Student: The target is ribonuclease P protein component 4, from unclassified Candidatus Micrarchaeota: MQKRRDSKITIVVRERVEILLSEAHKIAKSNLVRAKRYIKLARRLAEKYRVRFTRVQKMHFCKKCNTPFVPGHNVKIGFDLRAHQIIYECKNCRAVIKFPYKKRKLHKQ

The starting nanobody, numbered sequentially like the target, is: EVQLVESGGGLVQTGDSLRLSCAASGSFNIFNTPAWFRQAPGKQRELVARVISFDITEYADFAKVRFTISRDTAKQTVYLQMSSLRPEDTAVYYCAVSRLGKTYWGQGTQVTVSS

Co-folded model of the target and the binder:
């Protein structure tokens, strides 16, 4: 079965998505409405061309309300050591999002 | 698309501190995850430290007390601060950055710790 992830268009789409996420993050504290719109656009673009977000990209916005996460401002980050999960709570919409981690070696700086 | 150049290695004594730097060229932003790896002669390359997200980092057991990874996105530079160095820390240290599912590697910088 043929996969579509290696086209030249896929490469361009991945770069465009990264730009949109970066711009959203830059303005997240100063213009949340526009920041959410950039996240929404990035998600629509990725969905249209079947491009997956990286794990790091997924960790930088709320999948429920499109808020770009800014630590100390709009997201509470914690750990569930028994379940081996990083727990994000979006302060804008109160969604709880969990990311698995390997059971060793996480440190918050 | 990303090129990495390590610097700051050298010969030091047991107990010394050393800061490695990694200059990045090309696209480098908060969604690019930096890491440091090391390879001693005859051994496989091993993780030293990696930024996972924001200020969350992953350290190897040998590194979690003595080494600190950090970055300055404005200067496009990644750092590894090493303290209390030991002879077993002798290795070539490599900077790595993941961007868009691809990992870019520097050519490495030698760190040699004498007893």
């Amino acid at each position: 079965m043929q996969k579509r992830r290696d086209s030249k268009i896929t490469i361009v789409v991945r770069e465009r998505v990264e730009i949109l996420l970066s711009e959203a993050h830059k303005i997240a504290k100063s213009n949340l409405v526009r920041a959410k719109r950039y996240i929404k656009l990035a998600r629509r673009l990725a969905e249209k061309y079947r491009v997956r977000f990286t794990r790091v990209q997924k960790m930088h916005f709320c999948k429920k309300c499109n808020t770009p996460f800014v630590p100390g401002h709009n997201v509470k980050i914690g750990f569930d050591l028994r379940a081996h999960q990083i727990i994000y709570e979006c302060k804008n919409c109160r969604a709880v999002i969990k990311f698995p981690y390997k059971k060793r070696k996480l440190h918050k700086q | 698309e990303v090129q990495l150049v390590e610097s700051g290695g050298g010969l030091v004594q047991t107990g010394d501190s050393l800061r490695l730097s990694c200059a990045a060229s090309g696209s480098f932003n908060i969604f690019n995850t930096p890491a440091w790896f090391r390879q001693a002669p005859g051994k496989q390359r091993e993780l030293v430290a990696r930024v996972i997200s924001f200020d969350i980092t992953e350290y190897a057991d040998f590194a979690k007390v003595r080494f600190t990874i950090s970055r300055d996105t404005a200067k496009q530079t990644v750092y590894l601060q090493m303290s209390s160095l030991r002879p077993e820390d002798t290795a070539v240290y490599y900077c790595a950055v993941s961007r868009l599912g691809k990992t870019y590697w520097g050519q490495g910088t030698q760190v040699t710790v004498s007893s």

Tutor: All structures and binding effects here come from computation, not measurement.

Student: What does the first trial, N29K with Y59F, do?

Tutor: It scores far below the starting design, which remains the reference. The binder's Asn29, in CDR1, only grazed target Glu18, while its Tyr59, in CDR2, rested against target His107 and hydrogen-bonded to Gln109. The variant has no reliable pose, and this pair alone cannot show which mutation is responsible.

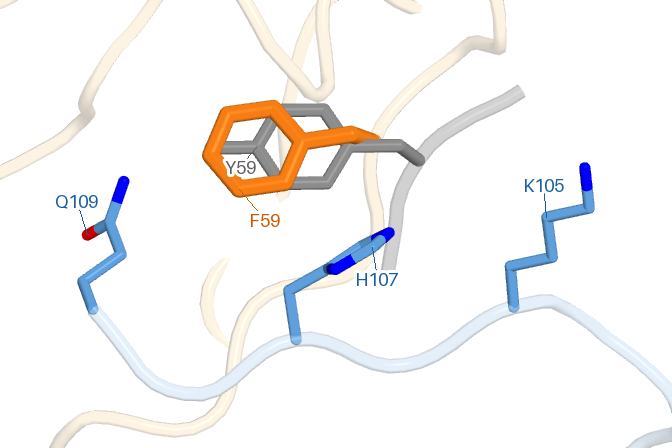
Y59F near target Lys105, His107 and Gln109, with the old side chain gray, the new one orange and target residues blue. Dashes in these pictures mark polar contacts in a single prediction; the description keeps to bonds found in a majority of the models.

Student: What about N29G and T33P, both in CDR1?

Tutor: They score about level with the reference, which stays. Gly29 makes no lasting contact, and Pro33 lies against target Val56 as threonine did. The binder's Phe31 loses touch with target Ser22, but overall the loop seems to tolerate the pair.

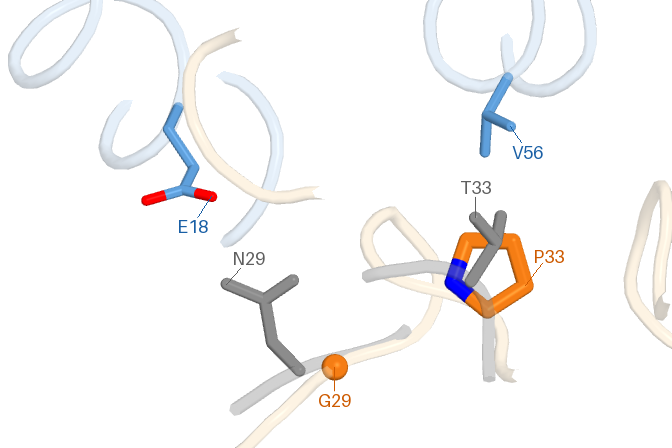
T33P and N29G with target Glu18 and Val56.

Student: And D55G with T57Q in CDR2?

Tutor: That pair is expected to hurt. The binder's Asp55 and Thr57 formed backbone hydrogen bonds with target Gln109 and His107 respectively, and Asp55 lay against target Lys108. The variant cannot be placed confidently. A flexible glycine or a longer glutamine might unsettle this strand-like pairing.

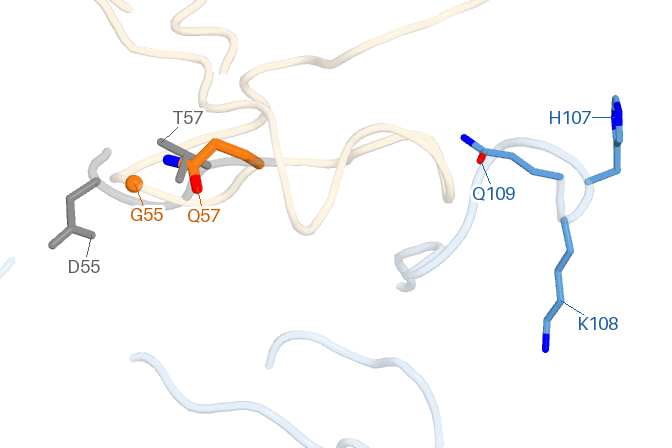
T57Q and D55G beside target His107, Lys108 and Gln109.

Student: Next comes S53R with D55N.

Tutor: It scores far below the reference. The binder's small Ser53 sat against target Met59 and hydrogen-bonded to Tyr88. No dependable pose emerges, so I can only infer that arginine is too bulky there, or that losing Asp55's charge beside target Lys108 is costly.

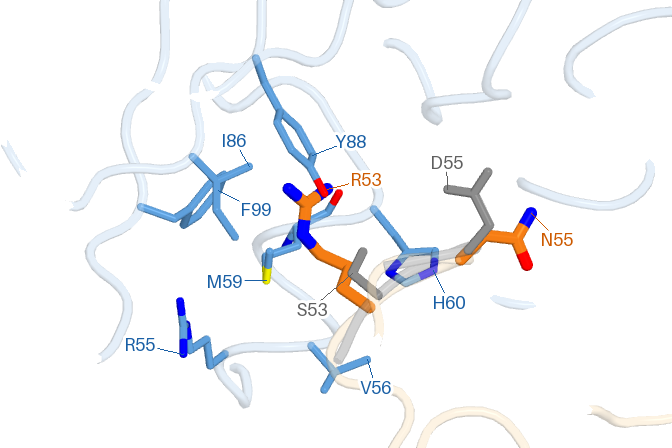
S53R and D55N, overlaid on the earlier pose, near target Val56, Met59, His60, Ile86 and Tyr88.

Student: How do S53V and Y59F fare?

Tutor: They score far above the reference and replace it. Val53 keeps the contact with target Met59 but gives up the hydrogen bond to Tyr88. Phe59 has no steady partner, and the binder's Ile52 leaves Met59. These losses don't explain the gain, though valine plausibly suits its greasy surroundings. Neither mutation can take sole credit, but Y59F now looks the less likely culprit in the first trial.

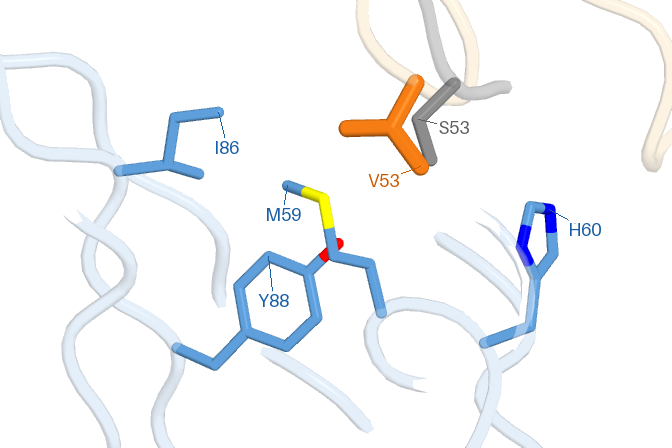
S53V with target Met59, His60, Ile86 and Tyr88.

Student: What happens with F31Y in CDR1 and S98T in CDR3?

Tutor: The score is essentially unchanged, so neither is kept. The binder's Phe31 lay against target Leu21, Ser22, His25, Gln57 and His60. Tyrosine adds a hydrogen bond to Leu21's backbone but loses His25, perhaps an even trade. Binder position 98 has no stable target contact either way.

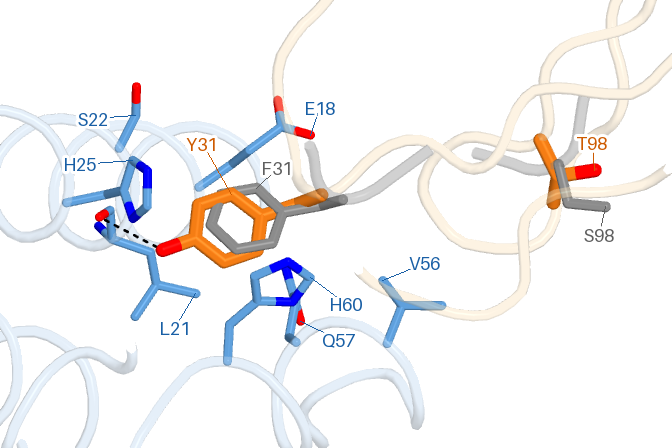
F31Y and S98T, with target Glu18, Leu21, Ser22, His25, Val56, Gln57 and His60.

Student: And F31I alone?

Tutor: Isoleucine is expected to hurt. It reaches only target Leu21 and His60, losing Ser22, His25 and Gln57. The binder's Asp55 and Thr57 regain backbone bonds to the target's tail, without making up the difference. A broad ring apparently covers this helical surface better than a branched chain.

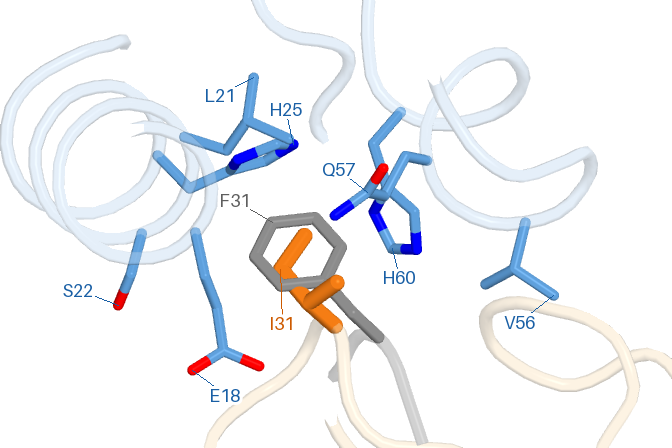
F31I among target Leu21, Ser22, His25, Gln57 and His60.

Student: What does R99L do in CDR3?

Tutor: It scores below the reference. The binder's Arg99 formed a salt bridge with target Glu18, which leucine merely brushes. The same CDR2 backbone bonds reappear, yet the score falls, suggesting that the charge pairing matters.

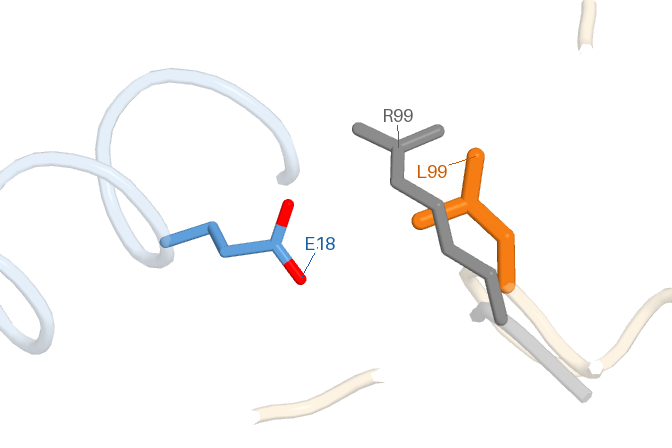
R99L next to target Glu18.

Student: How about N29K with I56R?

Tutor: Together they are expected to hurt badly. The binder's Ile56, in CDR2, nestled against target Phe79 and Ile86, a nonpolar patch that should suit arginine poorly. But the variant has no trustworthy pose, and N29K also appeared in an earlier steep drop, so either could be responsible.

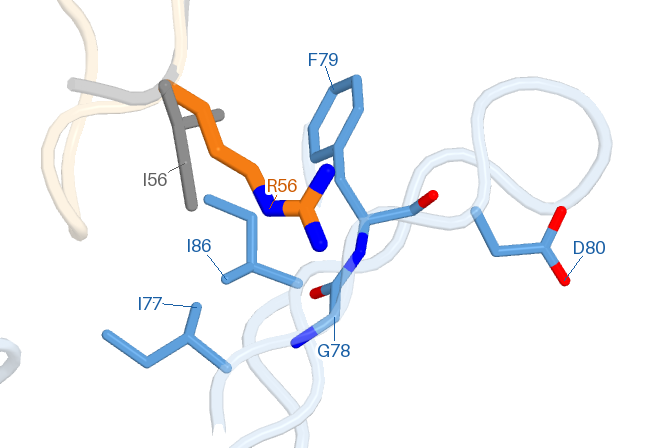
I56R, overlaid on the earlier pose, near target Ile77, Phe79, Asp80 and Ile86.

Student: What about F54Q, also in CDR2?

Tutor: This single mutation scores far below the reference. The binder's Phe54 sat among target His60, Phe69, Pro71, Ile77 and Tyr88, a largely hydrophobic pocket rich in rings. With polar glutamine, no convincing pose remains, so the phenyl ring is probably an anchor.

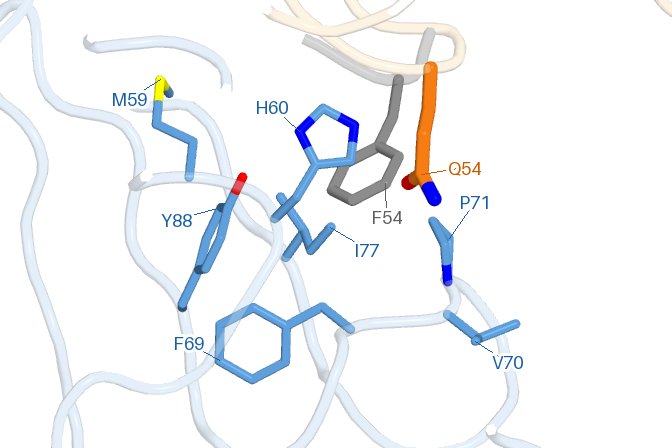
F54Q, overlaid on the earlier pose, among target His60, Phe69, Pro71, Ile77 and Tyr88.

Student: Suppose F31Y is paired with N32S.

Tutor: That scores above the reference, and both are carried forward. Tyr31 hydrogen-bonds to the backbone of target Leu21 and Ser22, and touches Glu18 while losing His25. Ser32 gives up asparagine's faint contact with Glu18, and the binder's Asn29 now hydrogen-bonds to that glutamate. Since F31Y was neutral alongside S98T, serine may help the loop settle, but it isn't tested alone.

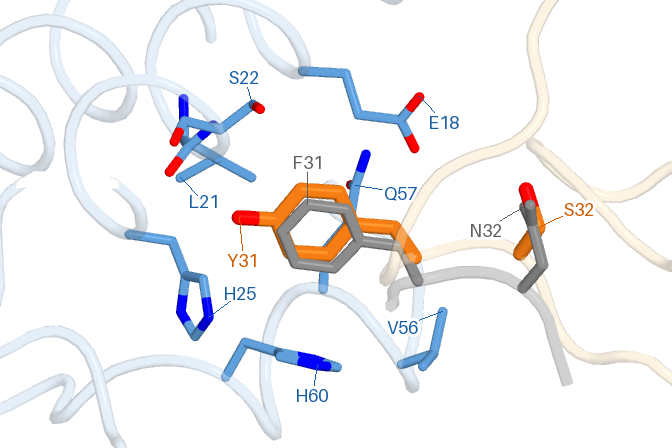
F31Y and N32S with target Glu18, Leu21, Ser22, His25, Gln57 and His60.

Student: What does R50P do in CDR2?

Tutor: It is expected to hurt greatly. The binder's Arg50 had no persistent target contact, so lost contacts don't explain why the pose becomes uncertain. Proline lacks a backbone NH and may distort the strand supporting the loop.

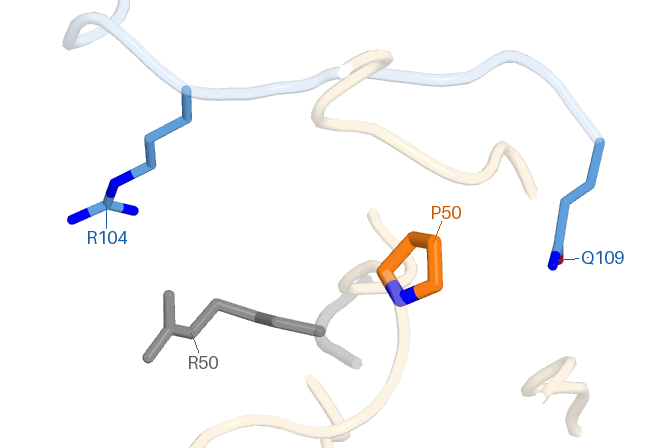
R50P, overlaid on the earlier pose, with target Arg104 and Gln109.

Student: And N29H?

Tutor: Histidine scores far below the reference. It leans on target Glu18 without Asn29's hydrogen bond. Elsewhere, the binder's Arg99 loses a salt bridge to target Glu15, and its Leu100 leaves target Arg14, despite new framework contacts with the target's tail. Glycine was tolerated here in an earlier pair, so bulk may matter more than the missing bond.

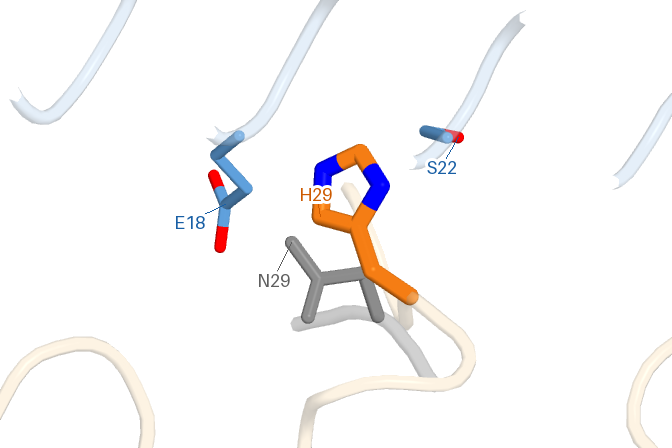
N29H beside target Glu18 and Ser22.

Student: What about S98T by itself?

Tutor: It is expected to help, and this variant becomes the reference. Neither serine nor threonine holds a target contact, so the interface offers no direct explanation. Threonine's branched side chain might steady the base of CDR3, though any benefit seems to depend on context, given its earlier neutral pairing.

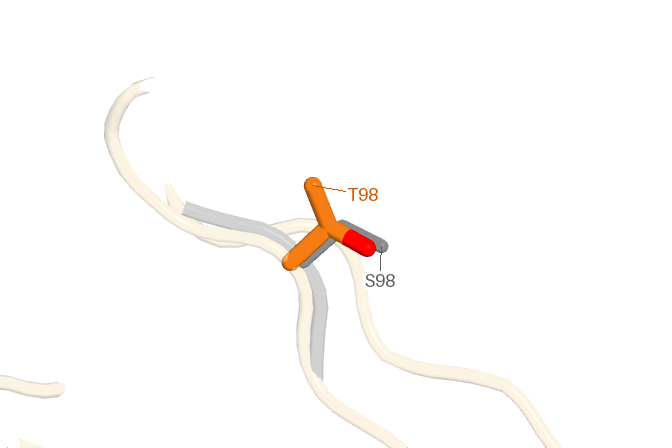
S98T, with no target residue close enough to be drawn.

Student: Next are Y31G and I56T.

Tutor: The pair scores far below the reference. Glycine removes the binder's ring and its hydrogen bonds, which in this reference include one to target His25. Threonine puts a hydroxyl where Ile56 met target Phe79 and Ile86. No clear pose survives, and both changes could contribute.

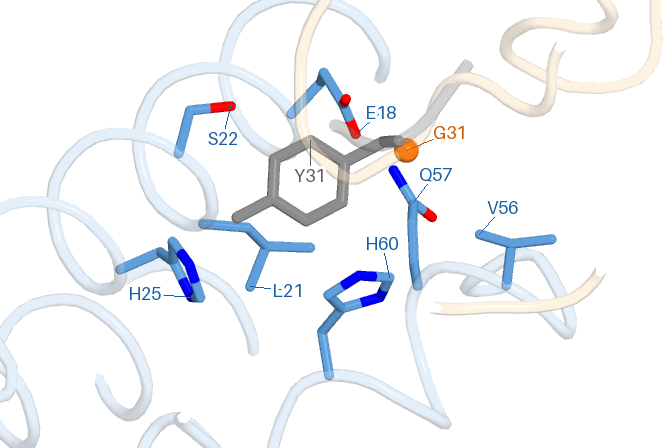
Y31G with target Glu18, Leu21, Ser22, His25, Gln57 and His60.

Student: How does Y31R with F54L compare?

Tutor: A large drop puts it below the reference. The binder loses both Tyr31's ring against the target's helices and Phe54's ring in the pocket, and its placement becomes unreliable. Arginine is flexible and charged, and leucine, though hydrophobic, may fill the pocket poorly. Their effects can't be separated.

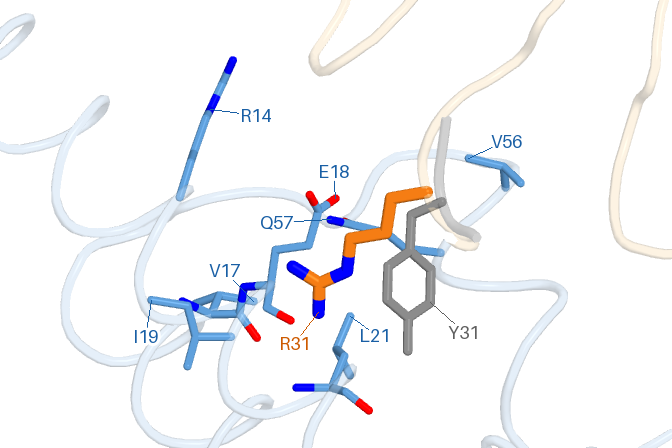
Y31R, overlaid on the earlier pose, near target Arg14, Glu18, Leu21, Val56 and Gln57.

Student: What does R99L do on the current reference?

Tutor: Here it is expected to hurt severely. The binder's Arg99 bridged to target Glu15 as well as Glu18, whereas leucine only skims Glu18. Its Tyr31 also loses the bond to target Ser22, and its Leu100 leaves target Arg14. The larger penalty may reflect arginine's wider role in this design.

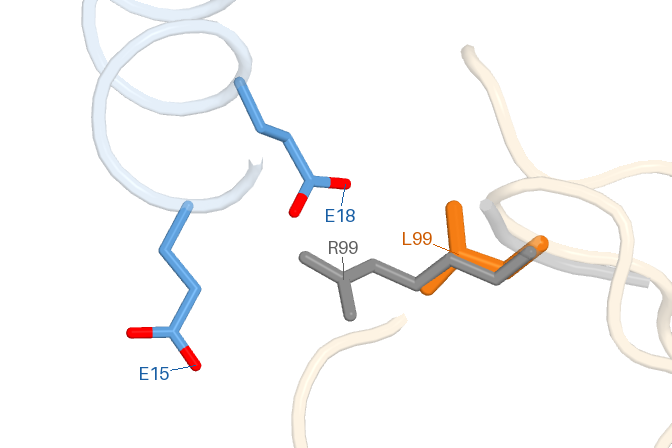
R99L with target Glu15 and Glu18.

Student: And F59N with R99Y?

Tutor: They score below the reference. The binder's Phe59, which now rested on target His107 and Gln109, becomes an asparagine that hardly reaches Arg104 and Lys105. Tyr99 touches and hydrogen-bonds to target Glu18 but cannot form salt bridges. The binder's Tyr31 also loses His25 and its bond to Ser22. A neutral hydrogen bond may only partly replace the charge, though F59N clouds that comparison.

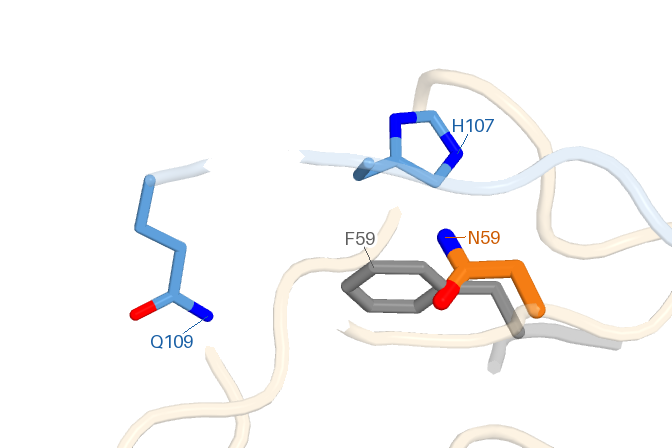
F59N near target His107 and Gln109.

Student: What about Y31H with D55G?

Tutor: These are expected to hurt. His31 still touches target Glu18, Leu21, Gln57 and His60, but loses Ser22, His25 and tyrosine's hydrogen bonds. Gly55 keeps the backbone bond to target Gln109 but loses Lys108. The binder's Ile56 and Thr57 shed contacts with target Ile86 and Gln109 respectively, while its Ile52 gains Leu106. Both loops seem less well seated.

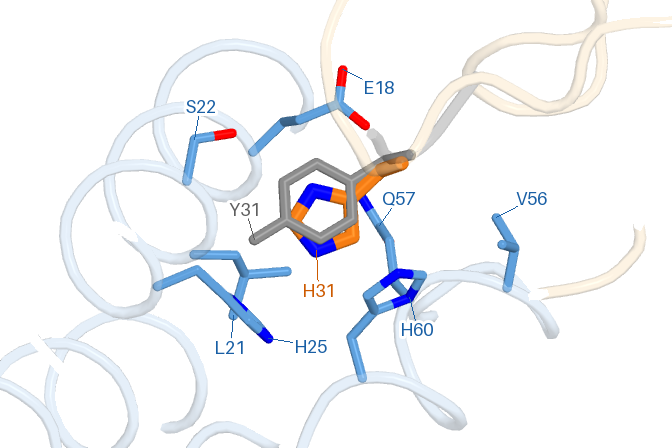
Y31H among target Glu18, Leu21, Ser22, His25, Gln57 and His60.

Student: Which design is best overall?

Tutor: The one carrying F31Y, N32S, S53V, Y59F and S98T. It scores far above the start and has a confidently predicted interface.

Its sequence is: EVQLVESGGGLVQTGDSLRLSCAASGSFNIYSTPAWFRQAPGKQRELVARVIVFDITEFADFAKVRFTISRDTAKQTVYLQMSSLRPEDTAVYYCAVTRLGKTYWGQGTQVTVSS

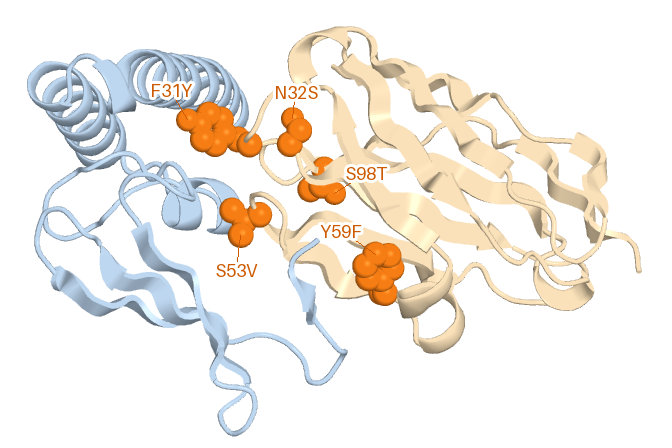
The whole final complex, with the target pale blue, the binder pale orange and side chains that differ from the start as orange spheres.

Student: So what does this target want from a binder?

Tutor: The predictions favor aromatic rings at binder positions 54 and 31: phenylalanine in the pocket formed by target His60, Phe69, Pro71, Ile77 and Tyr88, and tyrosine lying across Leu21, Ser22 and His25 with hydrogen bonds. They also favor arginine at binder position 99, facing target Glu15 and Glu18.

With less certainty, since the evidence comes from paired mutations, they favor the binder's nonpolar Val53 against target Met59, its Ile56 against Phe79 and Ile86, and its Asp55, Thr57 and Phe59 along the target's tail from His107 to Gln109. Binder position 29 seems to need something small, such as asparagine bonding to target Glu18, while Ser32 and Thr98 may help indirectly.

In the binder, the predictions argue against removing either anchoring ring, neutralizing position 99, putting bulk at 29 or proline at 50, and probably against crowding arginine into the hydrophobic contacts at 53 and 56.